# Nanobody variants against an actinomycete acyl carrier protein

Target, acyl carrier protein from Actinomycetes: MENLGVFETLREAIVETLPELEPADIRADDTLRDLGANSVDRMNIISETLEAQDLKVSMVEFGELRTLQEIVDLIEKKRAAAAQ

Starting nanobody, numbered sequentially rather than by an antibody scheme: QVQLQESGGGLVQAGGSLRLSCAASGSISSINPITWYRQAPGKQREWVATMFSSGRTKYASSVEGRFTLSRDNAKNTVYLQMNSLKPEDTAVYYCNLPGVFFEYWGQGTQVTVSS

Co-folded model of the target and the binder:
């Protein structure tokens, strides 16, 4: 049984990397850049989220994505594909 | 494959108004979120305003109350209405699509506000 969705996993990784953020202030239409994440932060956040979902996805697939919702959607797509 | 085109710049007297446009074309599903930056000669590029995909907007304190974002999703275009212009608003204005690692910039449009 999945207790934590992809968005919630992403939000946790964001707060862990940027601990000054309140979880309620992290919205699906935000970008990692606007939340204050530098390029290393963005890589770490996405990597931690993928690791928590037990997925291996190339970072380049995330490169042109903009919003947190787009990041979540790609991870959900990859998770569904891996379950097959 | 994504191309951004700014337009609407020009020369205007202090107190005047201009409306800038940022139109996106190519392989893109939505122009939002889109960010406006400006750069005056000899200065660093500074953030001006952001339109989020939800329609939420944020503005730099130096322009809040004077500049207003709007959008036309059917035309994949965001507008920056600039009112009560001051000489210190003189700059090249750029629109930017932020990505996690890759981003797109327009070529910029010149705004010149004379005193």
């Amino acid at each position: 049984m999945e207790n934590l969705g992809v968005f919630e996993t992403l939000r946790e990784a964001i707060v862990e990397t940027l601990p000054e953020l309140e979880p309620a202030d992290i919205r699906a239409d935000d970008t990692l850049r606007d939340l204050g994440a530098n390029s290393v932060d963005r890589m770490n956040i996405i990597s931690e989220t993928l690791e928590a979902q037990d997925l291996k996805v190339s970072m380049v697939e995330f490169g042109e994505l903009r919003t947190l919702q787009e990041i979540v959607d790609l991870i959900e797509k990859k998770r569904a594909a891996a379950a097959q | 494959q994504v191309q951004l085109q700014e337009s609407g710049g020009g020369l205007v007297q202090a107190g005047g108004s201009l409306r800038l446009s940022c139109a996106a074309s190519g392989s893109i599903s939505s122009i939002n979120p889109i960010t406006w930056y400006r750069q005056a000669p000899g200065k660093q590029r500074e953030w001006v305003a952001t339109m989020f995909s939800s329609g939420r907007t944020k503005y730099a304190s130096s322009v809040e109350g004077r500049f207003t974002l709007s959008r036309d999703n059917a035309k994949n275009t965001v507008y920056l209405q600039m009112n009560s212009l001051k000489p210190e608003d003189t700059a090249v204005y750029y629109c930017n699509l932020p990505g996690v690692f890759f981003e797109y910039w327009g070529q910029g449009t010149q705004v010149t506000v004379s005193s």

All structures and binding outcomes below are computed predictions, not measurements.

## 1. Binder position 101

The variant with aspartate in place of Phe101 is a worse predicted binder than the reference (the best design so far, here the starting one). In CDR3, Phe101 rests against the target's Met43, Met59 and Gly63 and forms a backbone hydrogen bond with Gly63. The variant has no reliable pose, probably because a short, charged side chain suits this nonpolar patch poorly.

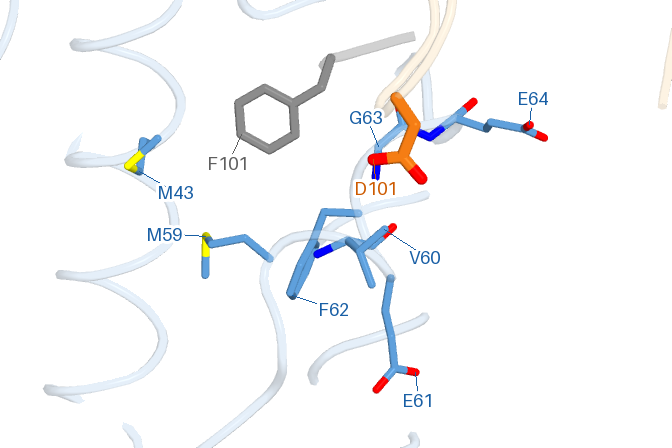
Aspartate in place of Phe101, overlaid on the earlier pose near target Met43, Met59 and Gly63, with the old side chain gray, the new one orange and target residues blue. These views use one predicted model apiece and draw its polar contacts as dashes; the description keeps to bonds found in a majority of the models.

## 2. Binder position 101

Introducing tyrosine in place of Phe101 decreases predicted affinity, and the binder's placement becomes uncertain. Tyrosine keeps the ring that lies against the target's methionines but adds a hydroxyl, for which the patch may have neither room nor a hydrogen-bonding partner.

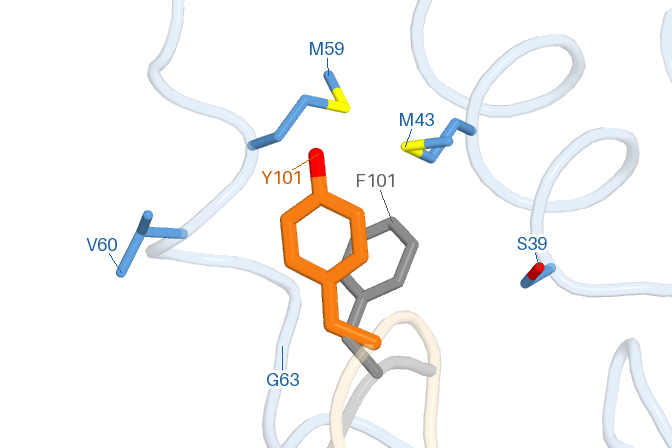
Tyrosine in place of Phe101, with target Ser39, Met43, Met59 and Gly63.

## 3. Binder positions 54 and 97

With arginine in place of Ser54 and glutamate in place of Leu97, predicted affinity goes down. In the reference, CDR2's Ser54 hydrogen-bonds to the target's Asp29, and CDR3's Leu97 leans on the target's Arg66. Both new charges look complementary to those partners, yet no dependable complex emerges. Either swap, or both, could be responsible.

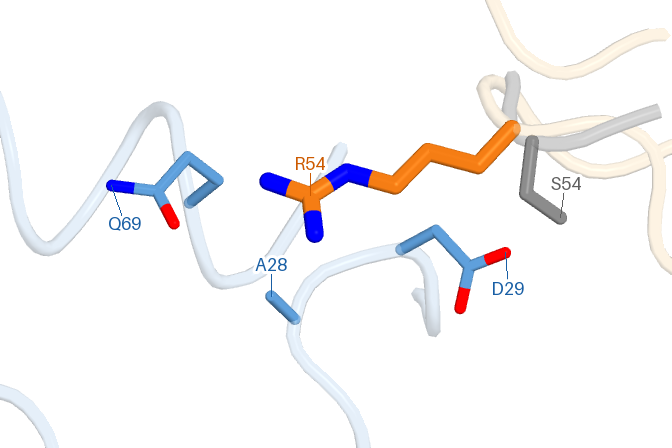
Arginine in place of Ser54, with target Ala28, Asp29 and Gln69.

## 4. Binder position 56

The variant with tryptophan in place of Arg56 is expected to bind less well than the reference. This CDR2 arginine forms salt bridges with the target's Asp29 and Asp30, while also lying against the like-charged Arg27. Tryptophan removes that possible repulsion but cannot form the salt bridges, which seem to matter more. Its pose is unresolved.

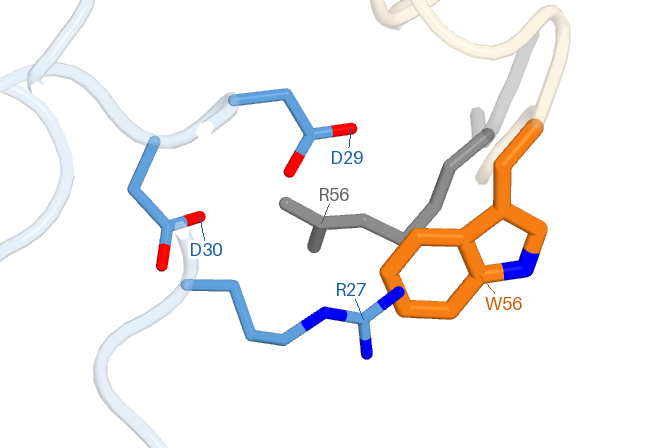
Tryptophan in place of Arg56, with target Arg27, Asp29 and Asp30.

## 5. Binder position 103

Introducing aspartate in place of Glu103 lowers predicted affinity. This CDR3 glutamate makes a salt bridge with Arg33, on a target helix. Aspartate has the same charge but is one carbon shorter, so it may not reach as well, although the modelled complex is too uncertain to show this.

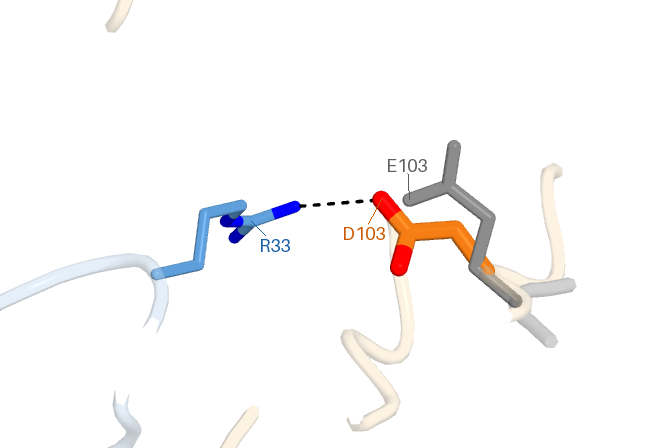
Aspartate in place of Glu103, with target Arg33.

## 6. Binder position 56

With serine in place of Arg56, computed affinity goes down, and no trustworthy pose is found. Serine is too short to span the target's Asp29 and Asp30 and has no charge to offer them. Since a small and a bulky neutral residue both fare worse, the missing positive charge is the likely common cause.

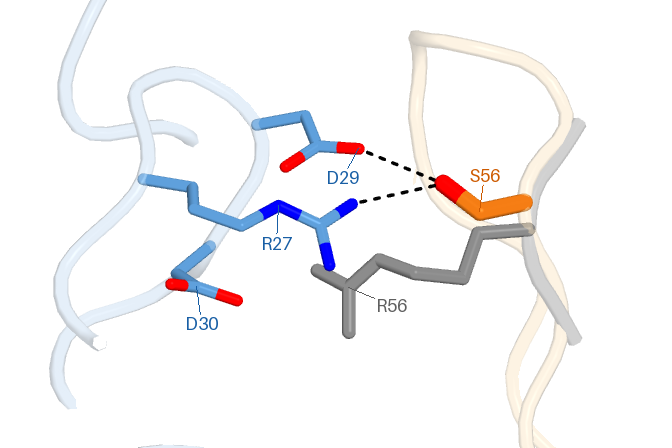
Serine in place of Arg56, with target Arg27, Asp29 and Asp30.

## 7. Binder position 100

The variant with proline in place of Val100 is a weaker predicted binder than the reference. This CDR3 valine nestles among the target's Arg42, Ile46, Gly63 and Ile71, and its backbone hydrogen-bonds to Arg42, Gly63 and Leu65. Proline has no amide hydrogen to donate and restricts the backbone, which plausibly disrupts this network. The variant cannot be placed with confidence.

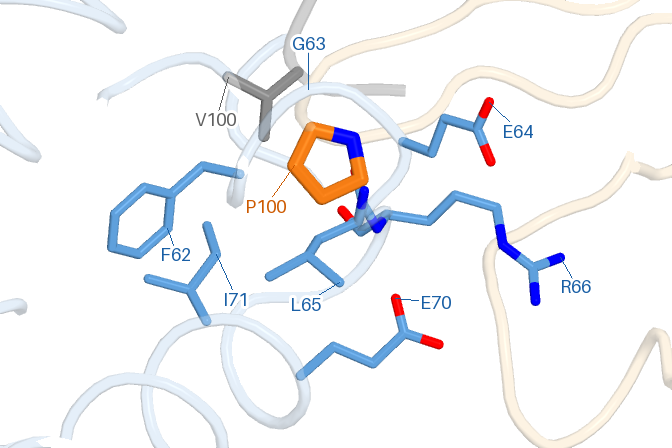
Proline in place of Val100, overlaid on the earlier pose near target Gly63, Leu65 and Ile71.

## 8. Binder position 102

Introducing serine in place of Phe102 leaves predicted affinity about unchanged. The CDR3 phenylalanine lies against the target's Gly63 and Glu64. Serine gives up that packing, keeps the backbone hydrogen bond with Gly63 and adds a hydrogen bond to Glu64. Elsewhere, the binder's Ile31 loses its backbone hydrogen bond to target Arg66. The ring appears dispensable, but the swap is not carried forward.

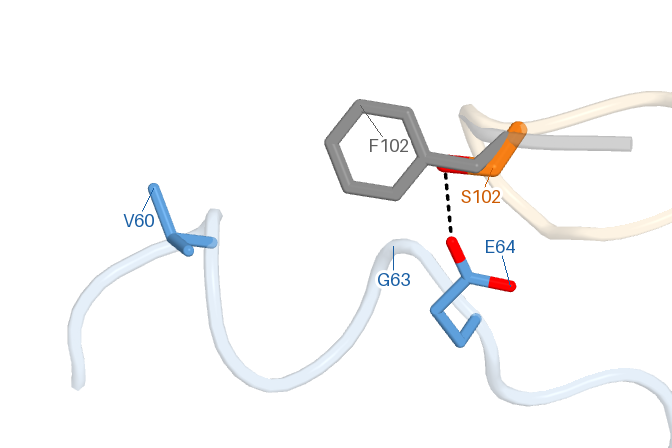
Serine in place of Phe102, with target Val60, Gly63 and Glu64.

## 9. Binder position 103

With tryptophan in place of Glu103, predicted affinity falls, and the binding arrangement is left in doubt. An indole can stack against arginine, but it cannot reproduce the salt bridge to the target's Arg33. Together with the aspartate variant, this suggests that the position needs both negative charge and sufficient reach.

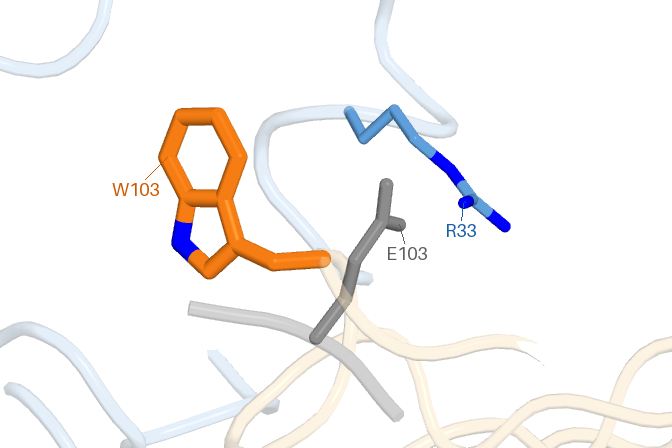
Tryptophan in place of Glu103, overlaid on the earlier pose near target Arg33.

## 10. Binder position 98

The variant with glycine in place of Pro98 is a better predicted binder than the reference, and replaces it. The CDR3 proline sits against the target's Arg33, whereas glycine only grazes Arg33 and Arg66. The binder's Phe102 gains contact with Arg66, while its Val100 loses packing against Arg42 and Gly63 and a backbone hydrogen bond with Gly63. These contacts do not explain the gain; a more flexible loop may settle with less strain.

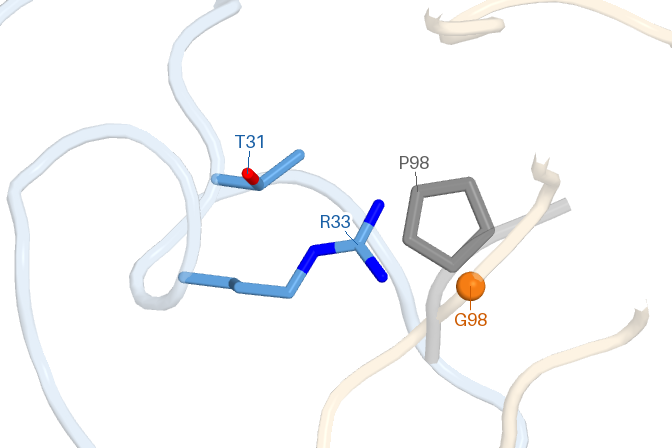
Glycine in place of Pro98, with target Thr31 and Arg33.

## 11. Binder positions 96 and 102

Introducing lysine in place of Asn96 and leucine in place of Phe102 sharply decreases predicted affinity, leaving no credible pose. In the reference, CDR3's Asn96 hydrogen-bonds to the target's Arg33, and Phe102 touches target Gly63, Glu64 and Arg66. Lysine would put a positive charge near Arg33, making it the likelier culprit given that position 102 tolerates serine. Neither swap is tested alone, however.

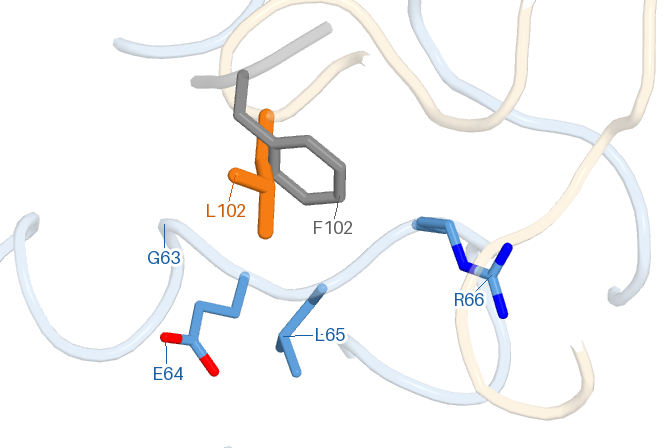
Leucine in place of Phe102, overlaid on the earlier pose near target Gly63, Glu64 and Arg66.

## 12. Binder positions 32 and 52

With serine in place of Asn32 and tyrosine in place of Phe52, predicted affinity goes up, and both swaps join the reference. In CDR1, Asn32 has a backbone hydrogen bond to the target's Arg66; serine makes only slight contact there, and the neighboring Pro33 gains such a bond. In CDR2, tyrosine lies against target Asp29 and Asp30 just as phenylalanine does. Its hydroxyl may suit this acidic surface, but the credit cannot be divided between the swaps.

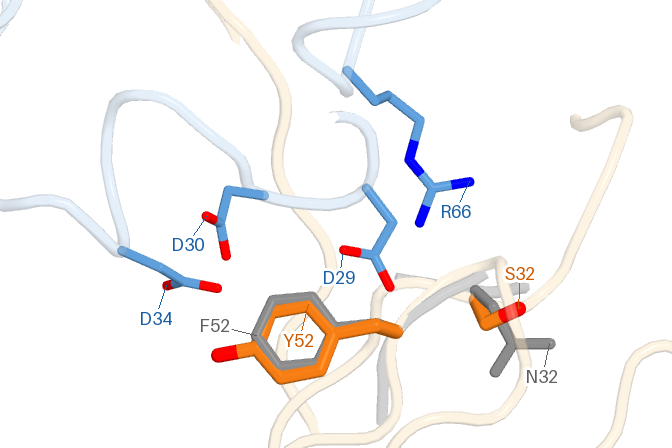
Tyrosine in place of Phe52 and serine in place of Asn32, with target Asp29, Asp30, Asp34 and Arg66.

## 13. Binder positions 31 and 99

The variant with aspartate in place of Ile31 and methionine in place of Gly99 is predicted to bind better, and becomes the reference. At position 31 in CDR1, old and new residues alike only brush the target's Arg66. In CDR3, Gly99 skims target Leu65 and Arg66, whereas methionine's long side chain rests on Glu64. The binder's Ser29 and Ser32 gain hydrogen bonds to Arg66, as its Ser30 and Pro33 lose their backbone bonds to it. The added packing or the rearranged CDR1 could account for the gain.

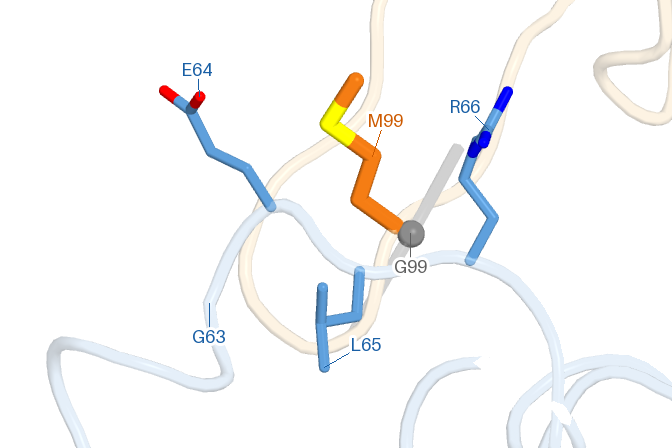
Methionine in place of Gly99, with target Gly63, Glu64, Leu65 and Arg66.

## 14. Binder position 101

Introducing tyrosine in place of Phe101, now in the updated reference, greatly decreases predicted affinity. Phenylalanine still lies against the target's Met43, Met59 and Gly63, while the tyrosine variant again has no well-defined pose. The surrounding changes do not seem to have made this site any more receptive to a hydroxyl.

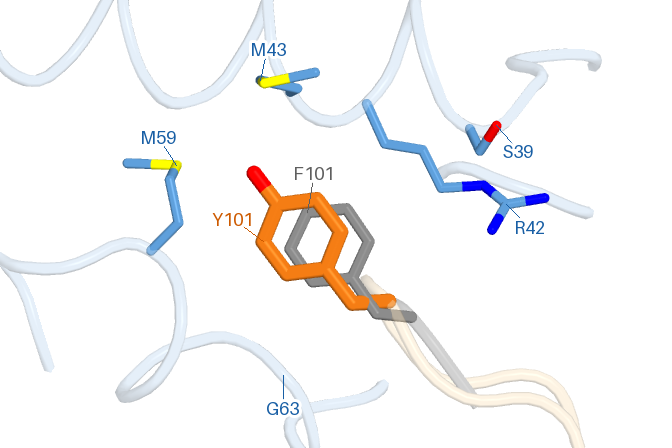
Tyrosine in place of Phe101, with target Arg42, Met43, Met59 and Gly63.

## 15. Binder position 102

With glycine in place of Phe102, computed affinity rises, and the swap is carried forward. The phenylalanine touches the target's Gly63 and Glu64, while glycine has no persistent contact, so direct interactions do not explain the gain. As with serine, the ring proves unnecessary. Removing it may give CDR3 more freedom to seat the neighboring residues.

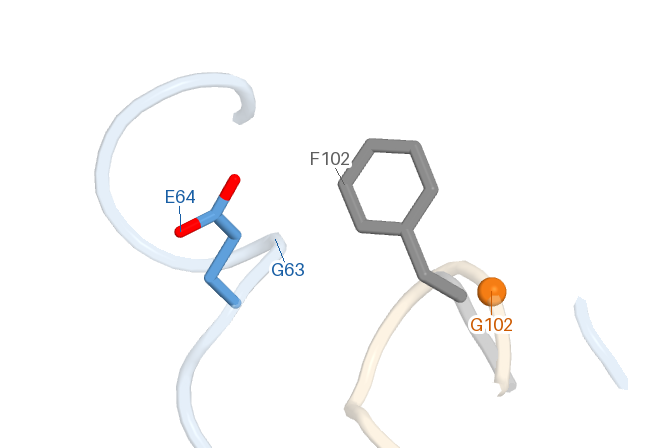
Glycine in place of Phe102, with target Gly63 and Glu64.

## 16. Binder position 31

The variant with isoleucine in place of Asp31, restoring the starting residue, is a better predicted binder and becomes the reference. Aspartate has no lasting target contact, and isoleucine only grazes the target's Arg66. However, the binder's Ser30 and Ser32 gain backbone hydrogen bonds to Arg66, so isoleucine may help by shaping CDR1. This also hints that Met99 drove the gain in variant 13, although the background has since changed.

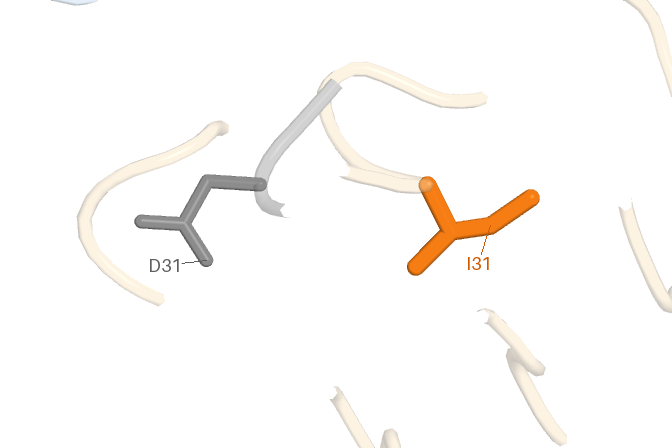
Isoleucine in place of Asp31, with the old binder overlaid on the new pose and no target residue near enough to draw.

## 17. Binder position 101

Introducing aspartate in place of Phe101 in this reference lowers predicted affinity steeply, and no convincing complex forms. Phenylalanine here contacts the target's Met43 and Gly63 and retains its backbone hydrogen bond with Gly63. As in the starting design, losing the ring and putting a charge against a nonpolar surface is the probable cost.

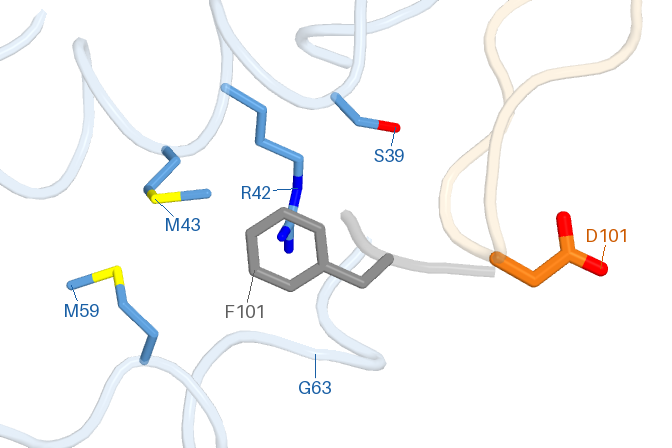
Aspartate in place of Phe101, with target Arg42, Met43, Met59 and Gly63.

## 18. Binder position 101

With tryptophan in place of Phe101, predicted affinity drops sharply, and the pose is unreliable. Tryptophan is aromatic too, but it is larger and carries a polar NH. Taken with the tyrosine and aspartate variants, this suggests that the site by the target's Met43 and Gly63 selects for phenylalanine's size and wholly nonpolar side chain.

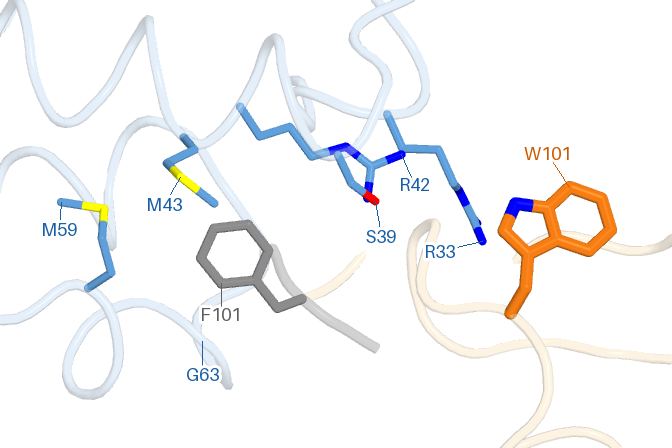
Tryptophan in place of Phe101, overlaid on the earlier pose near target Arg42, Met43, Met59 and Gly63.

## The final design

Variant 16 is the best overall, with a confidently modelled interface and far better predicted binding than the starting design. It differs from the start by Ser32, Tyr52, Gly98, Met99 and Gly102.

Final sequence: QVQLQESGGGLVQAGGSLRLSCAASGSISSISPITWYRQAPGKQREWVATMYSSGRTKYASSVEGRFTLSRDNAKNTVYLQMNSLKPEDTAVYYCNLGMVFGEYWGQGTQVTVSS

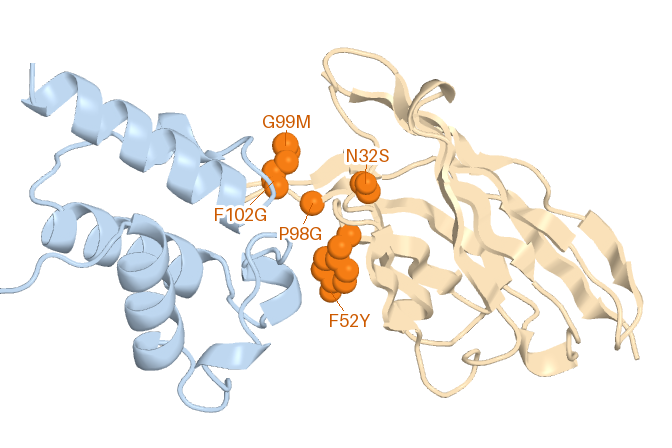
The whole final complex, with the target pale blue, the binder pale orange and side chains that differ from the start as orange spheres.

## What the target wants from a binder

The predictions favor a nonpolar CDR3 core held by backbone hydrogen bonds. The binder's Phe101 lies against target Met43 and Gly63, and its Val100 against Gly63, Leu65 and Ile71. They disfavor charged, polar or larger side chains at 101, and proline at 100.

Around that core, they favor matched charges with enough reach: binder Arg56 for target Asp29 and Asp30, and binder Glu103 for target Arg33. Neutral replacements at either position fare worse, as does shortening Glu103. The binder's Ser54, Asn96 and Leu97 are best kept, although their charged replacements are tested only in paired swaps.

Glycine is preferred at binder positions 98 and 102, possibly for flexibility, and isoleucine over aspartate at 31, where the flanking Ser30 and Ser32 bond to target Arg66 through their backbones. Met99 rests on target Glu64, and Tyr52 hydrogen-bonds to target Asp34 in the final model. Like Ser32, both arrive in paired swaps, so their individual support is less certain.